# Design review: a minibinder for ribosomal protein eL22

The target was large ribosomal subunit protein eL22.

Target sequence: MAPVKKLATKGGKKKKQVLKFTLDCTHPVEDGIMDAANFEQFLQERIKVNGKAGNLGGGVVTIERSKSKITVTSEVPFSKRYLKYLTKKYLKKNNLRDWLRVVANSKESYELRYFQINQDEEEEEDED

Starting binder sequence: GEESSEELQLLFNQMMELIAEVVEEIEEVTGENDFEEIDVDQLFKKYLKVDPKNRKKIEKKMKKLEELKEKYEALKAAKKNQ

All structures and outcomes described here came from computational predictions, and none reflects a measured affinity.

## The first helix and the adjoining loop, around target Y85 and K92

The binder substitution A20N was predicted to weaken binding severely. In the starting design, A20 sat in the first helix with its methyl group against target R81 and Y85. With asparagine there, the binder could not be placed reliably on the target. A likely explanation is that the larger, polar amide had too little room between those side chains. The starting design remained the parent sequence, the best so far and the basis for the next comparison.

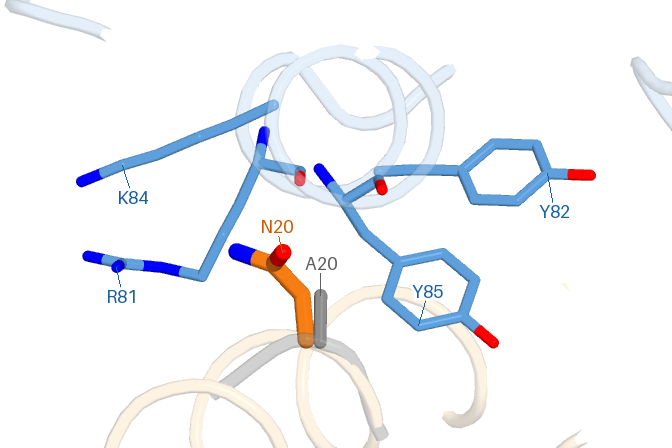
Binder A20N is overlaid on the parent's pose beside target R81, Y82, K84 and Y85, with the old side chain gray, the new one orange and target residues blue. Here and below, any dashes link polar atoms that lie close in one sampled model; the discussion ignores those that don't recur across predictions.

N33D, in the binder loop after the first helix, left the expected affinity about the same. N33 had rested against target K92 and hydrogen-bonded to it. The aspartate stayed against K92, formed a salt bridge with it and added a backbone hydrogen bond to target K89. Trading a neutral hydrogen bond for a charge pair may have gained little because water competes well for such groups. The substitution was not kept.

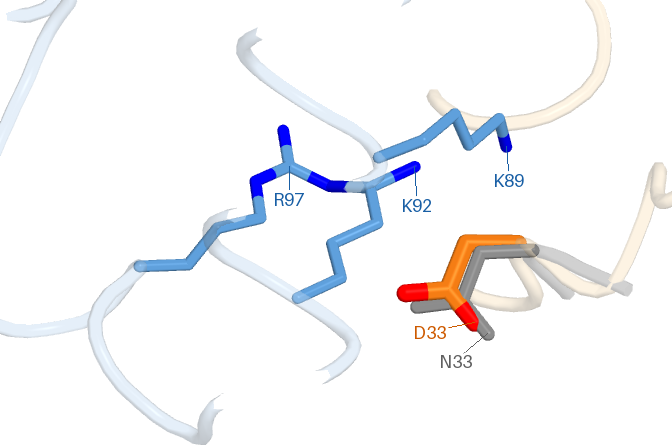
Binder N33D is shown near target K89, K92 and R97, with the parent binder overlaid on the new pose.

Further along the same loop, I38E made no appreciable difference to predicted binding. The isoleucine had leaned on target Y85, whereas the glutamate found no lasting partner, and binder N33 also lost its hydrogen bond and packing with target K92. That these losses cost so little suggests that the loop contributed only modestly in this parent sequence, which stayed unchanged.

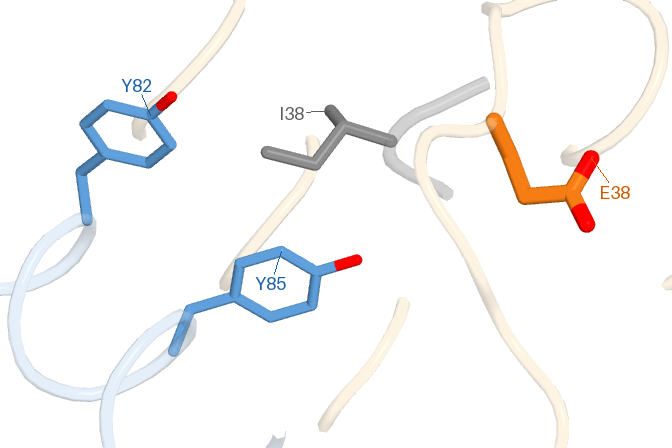
Binder I38E is shown with target Y82 and Y85.

## The first helix, along target K48 to G51 and S79 to Y82

The design carrying F12Q was expected to have reduced affinity. Binder F12, in the first helix, had laid its ring against K48 and G51 in a target loop, and the glutamine variant gave no dependable model of the complex. Glycine leaves the backbone accessible to a flat ring, and lysine offers a nonpolar stalk. A flexible amide was probably a poor match for that surface, and F12 stayed.

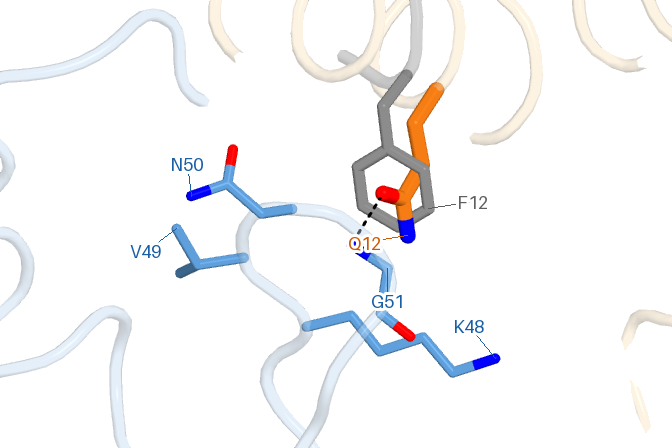
Binder F12Q appears beside target K48, V49, N50 and G51.

Predicted binding was essentially unchanged by S5H, near the start of the binder's first helix. Serine had only grazed target N50, and histidine did the same, while nearby binder Q9 stopped packing against N50. Position 5 appeared to lie at the rim of the interface, where the larger side chain found nothing more to engage. The parent sequence kept its serine.

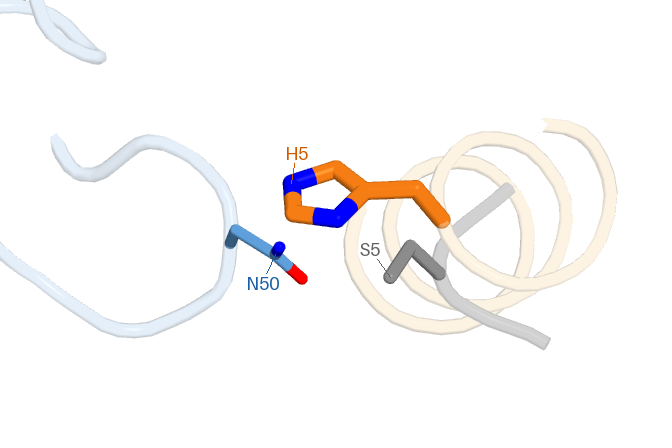
Binder S5H is shown with target N50.

E17D, also in the first helix, was predicted to strengthen binding. Binder E17 had hydrogen-bonded to target S79, formed a salt bridge with target R81 and packed against both. Aspartate preserved the hydrogen bond, the salt bridge and the packing on S79, but no longer lay against R81. Binder Q9 also lost its packing on target N50.

With no new interaction, the contacts alone did not explain the gain. One possibility is that the shorter side chain held the same charge in place with less flexibility to give up. The D17 design became the parent sequence.

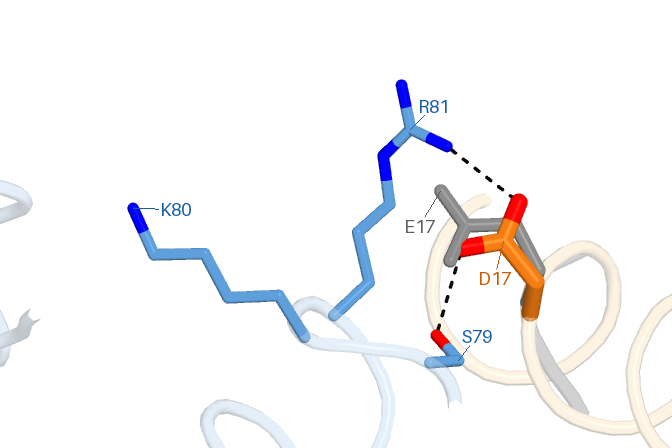
Binder E17D is drawn alongside target S79, K80 and R81.

At the neighbouring position, M16P was expected to reduce affinity sharply. Binder M16 had packed against target Y82, and with proline no credible bound arrangement emerged. Proline lacks the backbone amide hydrogen needed within a helix, so it may have distorted the segment that presented N13, D17 and A20 as well as altering the contact with the tyrosine. The design was set aside.

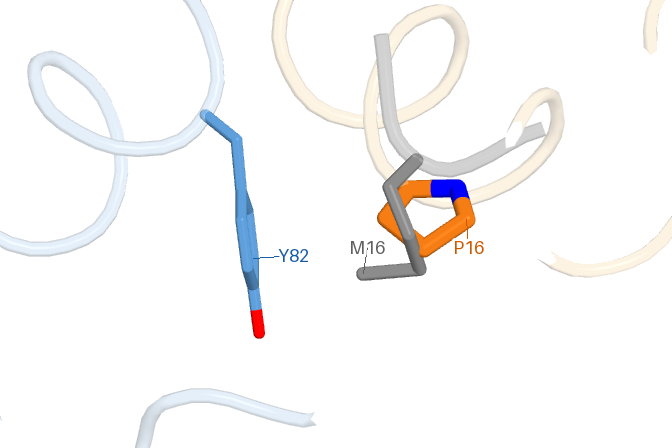
Binder M16P is shown next to target Y82.

## Binder loop position 33 and the nonpolar side chains of the helix

The loop substitution N33E was expected to enhance affinity. In the D17 parent sequence, binder N33 only brushed target K92 and R97, whereas glutamate lay against R97 and formed a salt bridge with it. Neighbouring contacts shifted too: binder F35 came to rest on target K92, and binder I38 exchanged its packing on target Y85 for a backbone hydrogen bond. In the helix, binder N13 lost a hydrogen bond to the backbone of target F78, and binder E24 lost a salt bridge to target K88.

Since aspartate had made no difference here, the extra reach of glutamate may have mattered as well as its charge, although the two were tested in different parents. E33 was carried forward alongside D17.

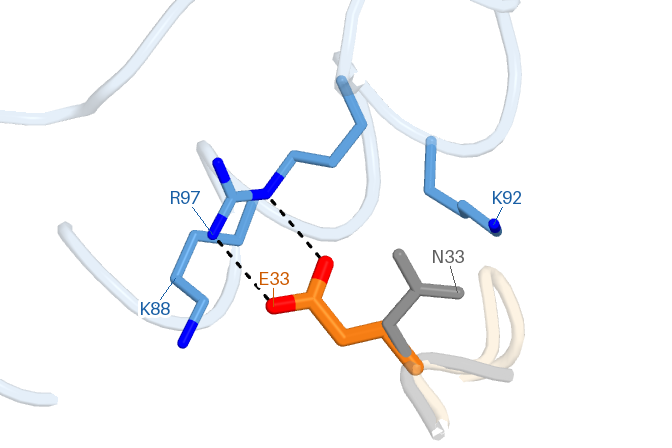
Binder N33E appears with target K88, K92 and R97.

A large loss of predicted binding followed from M16Y in the first helix. Methionine had rested on target Y82, but the tyrosine variant could not be positioned with any certainty. Tyrosine is compatible with a helix, so the more likely difficulty was fitting a broad, rigid ring into space occupied by a slender, flexible chain. M16 was retained.

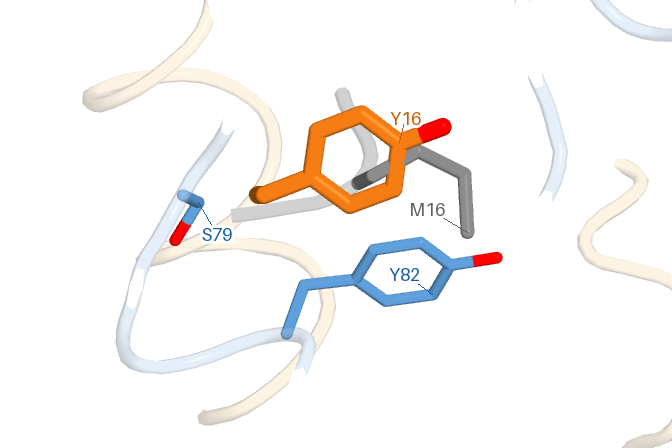
Binder M16Y is shown near target S79 and Y82.

E33P was predicted to weaken binding greatly. It removed the binder glutamate that had packed and paired with target R97, and no trustworthy complex was obtained. Losing the charge was probably only part of the cause, because earlier designs with neutral N33 still had defined interfaces. Proline may also have forced the loop backbone into an unsuitable shape. The parent sequence kept E33.

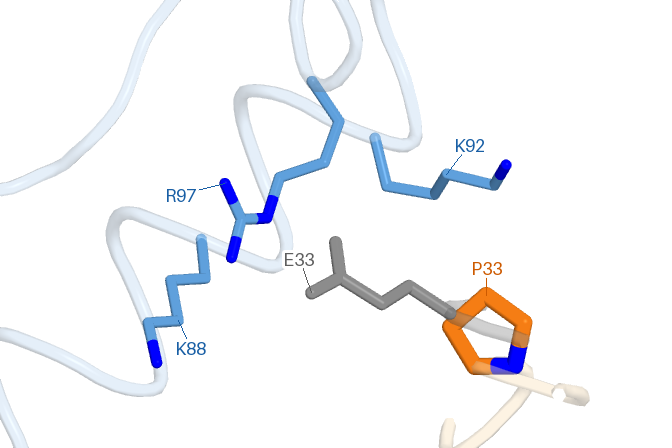
Binder E33P is drawn with target K88, K92 and R97.

With F12M in the first helix, the expected affinity fell steeply. In this parent sequence, the binder's phenylalanine covered target K48, V49, N50 and G51, while the methionine variant had no well-defined placement. Together with F12Q, this suggested that a nonpolar side chain was not enough and that the broad, flat ring itself suited the target loop. The substitution was dropped.

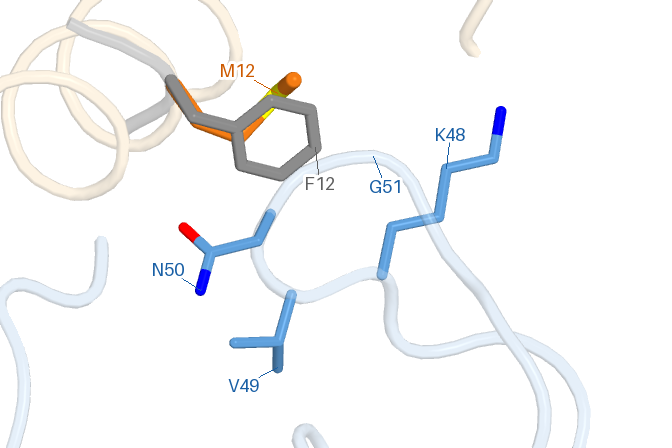
Binder F12M is overlaid on the parent's pose beside target K48, V49, N50 and G51.

## The loop at target K89 to K93 and the helix at target P77 to Y85

In the binder loop, F35D was predicted to strengthen binding. F35 had lain against target K92 and K93. Aspartate maintained both contacts and added a backbone hydrogen bond to K93. The smaller residue may have let the loop settle into a better hydrogen-bonding position, and its negative charge plausibly suited the two lysines, though no salt bridge from D35 was modelled. D35 joined D17 and E33 in the parent sequence.

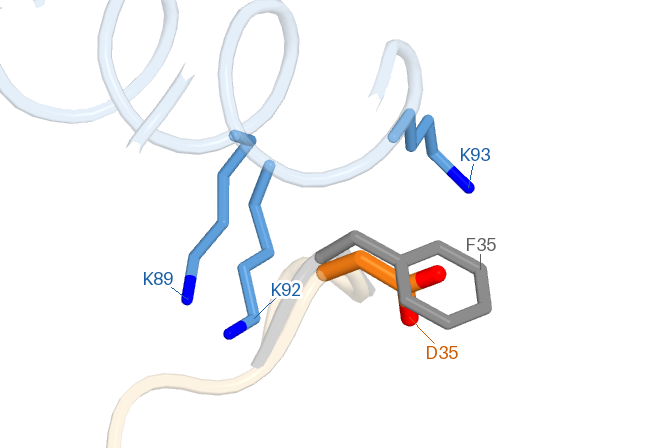
Binder F35D is shown beside target K89, K92 and K93.

L10M, in the first helix, had little effect on expected affinity. Binder L10 had packed against target P77, which methionine only skimmed. The looser contact carried no evident penalty, perhaps because binder N13 also covered that proline. Leucine stayed in the parent sequence.

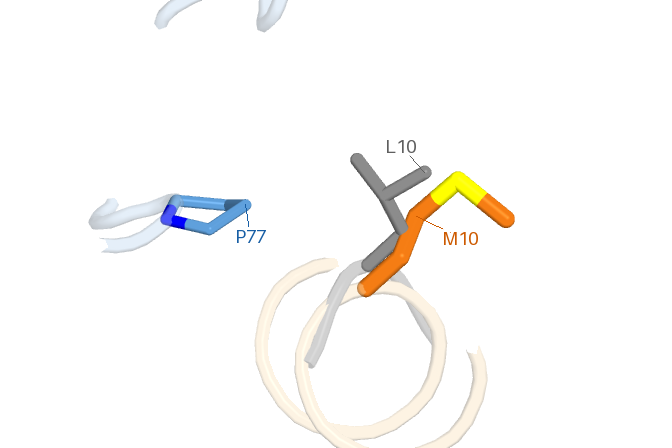
Binder L10M appears next to target P77.

The E36G design was predicted to bind far more weakly. Binder E36 had tied the loop to the target through a backbone hydrogen bond to K89 and a salt bridge with K93. With glycine, the prediction did not settle on a reliable complex. Glycine removes the carboxylate and frees the backbone, so both lost attraction and a looser loop could have contributed. E36 was kept.

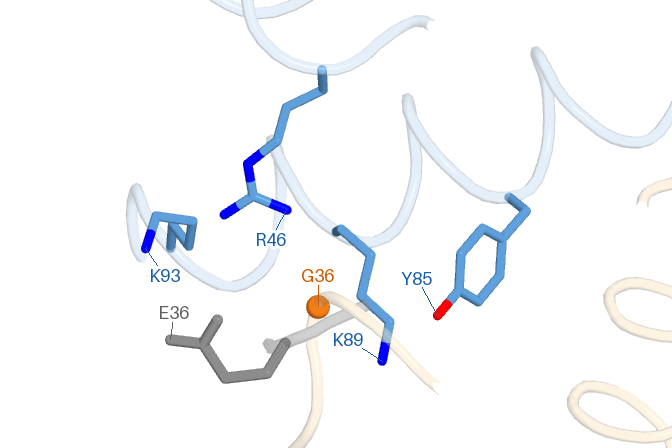
Binder E36G is drawn with target R46, Y85, K89 and K93.

Back in the first helix, M16V left predicted binding about level with that of the parent sequence. Valine packed against target Y82, as methionine had. Read alongside the proline and tyrosine designs, this suggested that binder position 16 did not need the full length of methionine, only a moderately sized nonpolar group that left the helix intact. Valine offered no advantage and was not adopted.

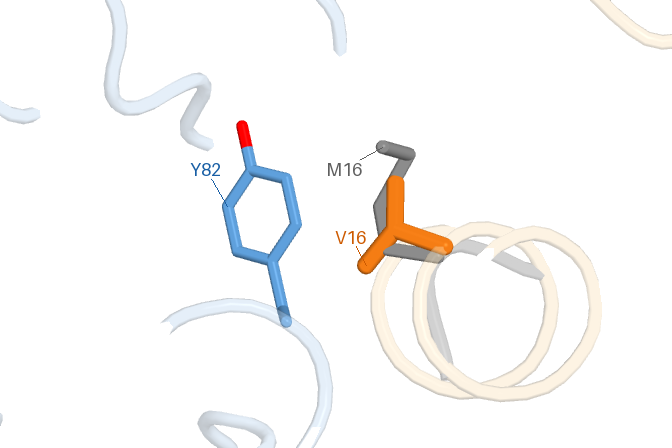
Binder M16V is shown with target Y82.

A20F was expected to reduce affinity drastically. The binder's alanine had fitted against target R81 and Y85, and replacing it with phenylalanine left no convincing bound model. A polar and a nonpolar replacement, both larger than alanine, had now fared similarly, which pointed to size as the common problem. The helix probably approached the target too closely here to accept either, and A20 stayed.

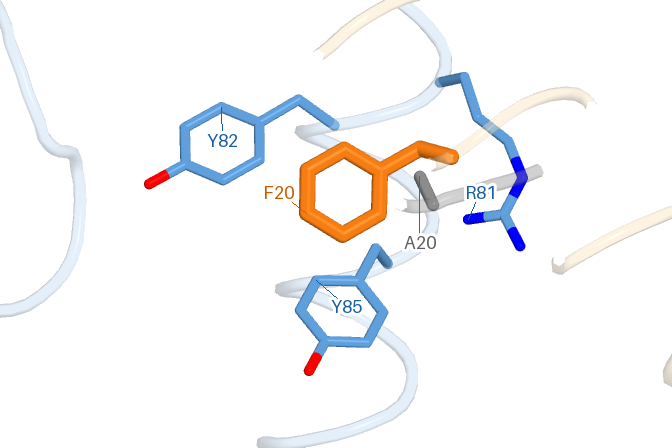
Binder A20F appears beside target R81, Y82 and Y85.

## The N-terminal end of the first helix

No meaningful shift in predicted affinity came from E2D. Binder E2 had made only glancing contact with target K13, and the shorter aspartate had no persistent contact at all. The same exchange had helped at position 17, but here the side chain apparently lay too far out for its length to matter. The parent sequence was unchanged.

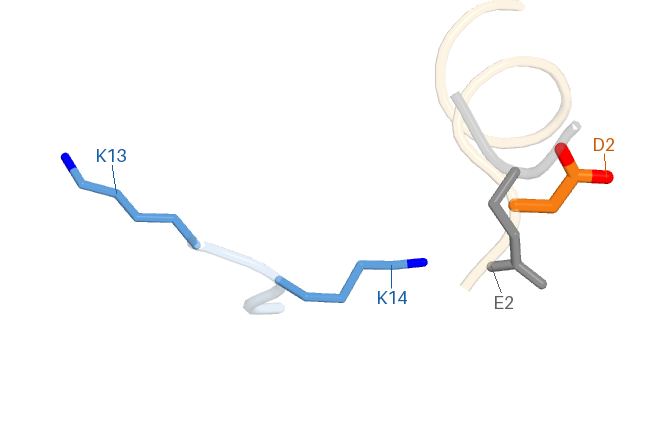
Binder E2D is shown with target K13 and K14.

The L8S design was expected to bind about as well as the parent sequence. Binder L8 had scarcely reached target N50, whereas serine hydrogen-bonded to it, and binder Q9 regained its packing on N50. The added contacts brought no clear benefit, possibly because a hydrogen bond at the rim largely replaces one with water. S8 was not carried forward.

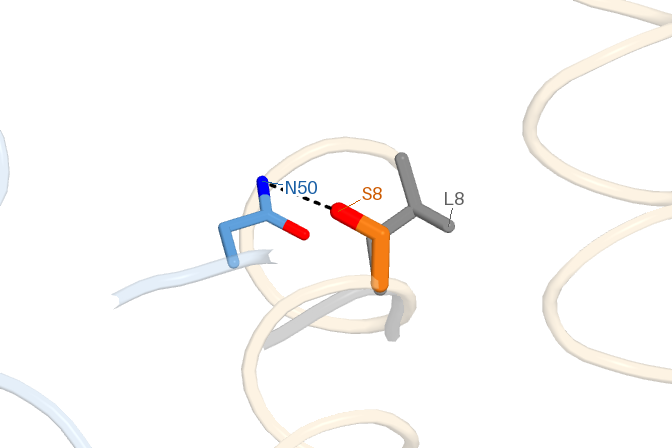
Binder L8S is drawn next to target N50.

## The whole interface

The best design combined E17D, N33E and F35D, and it was predicted to bind much more strongly than the starting design, with a confidently modelled interface.

Best binder sequence: GEESSEELQLLFNQMMDLIAEVVEEIEEVTGEEDDEEIDVDQLFKKYLKVDPKNRKKIEKKMKKLEELKEKYEALKAAKKNQ

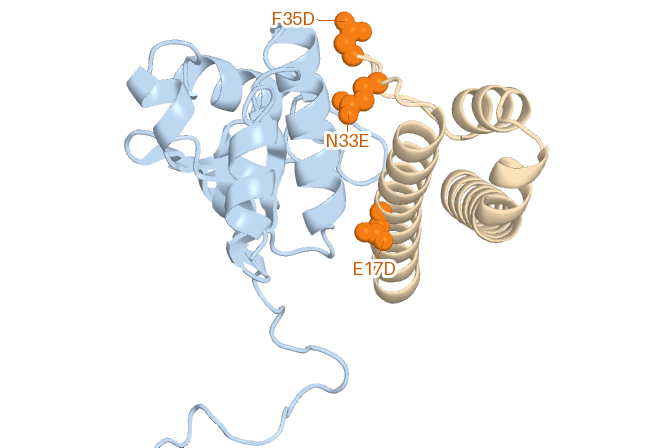
The whole complex is shown with the target pale blue, the binder pale orange and the substituted binder side chains D17, E33 and D35 as orange spheres.

The predictions favored a binder with a closely fitting helix followed by an acidic loop. Along the helix, they favored an aromatic ring at position 12 over target K48 to G51, a moderately sized nonpolar residue such as methionine or valine at 16 against target Y82, and a small alanine at 20 against target R81 and Y85. At 17, aspartate was preferred to glutamate for engaging target S79 and R81.

In the loop, the preferred residues complemented the target's lysines and arginines. Binder E33 formed salt bridges with target K88 and R97, D35 lay against target K92 and K93, and E36 paired with target K93. Backbone hydrogen bonds also linked binder D34 and E36 to target K89, D35 to target K93, and I38 to target Y85, so loop shape probably mattered along with charge.

Other modelled contacts were never tested by substitution. Binder Q9 packed against target V76, N13 engaged target P77 to S79, and V23 met target Y85. Binder E21, E24 and E27 formed salt bridges with target R81, K84 and the K88/K89 pair, respectively. Binder E37 paired with target R46 while resting on target Y85 and L86, and Y72 in the binder's third helix hydrogen-bonded to target N50.

The substitutions tried at binder positions 2, 5, 8, 10 and 38 made little predicted difference. The predictions argued against giving up the ring at 12, placing a bulky ring at 16, enlarging 20, introducing proline at 16 or 33, and replacing E36 with glycine. They favored preserving the close fit of the helix while placing acidic side chains of suitable length opposite the target's basic residues.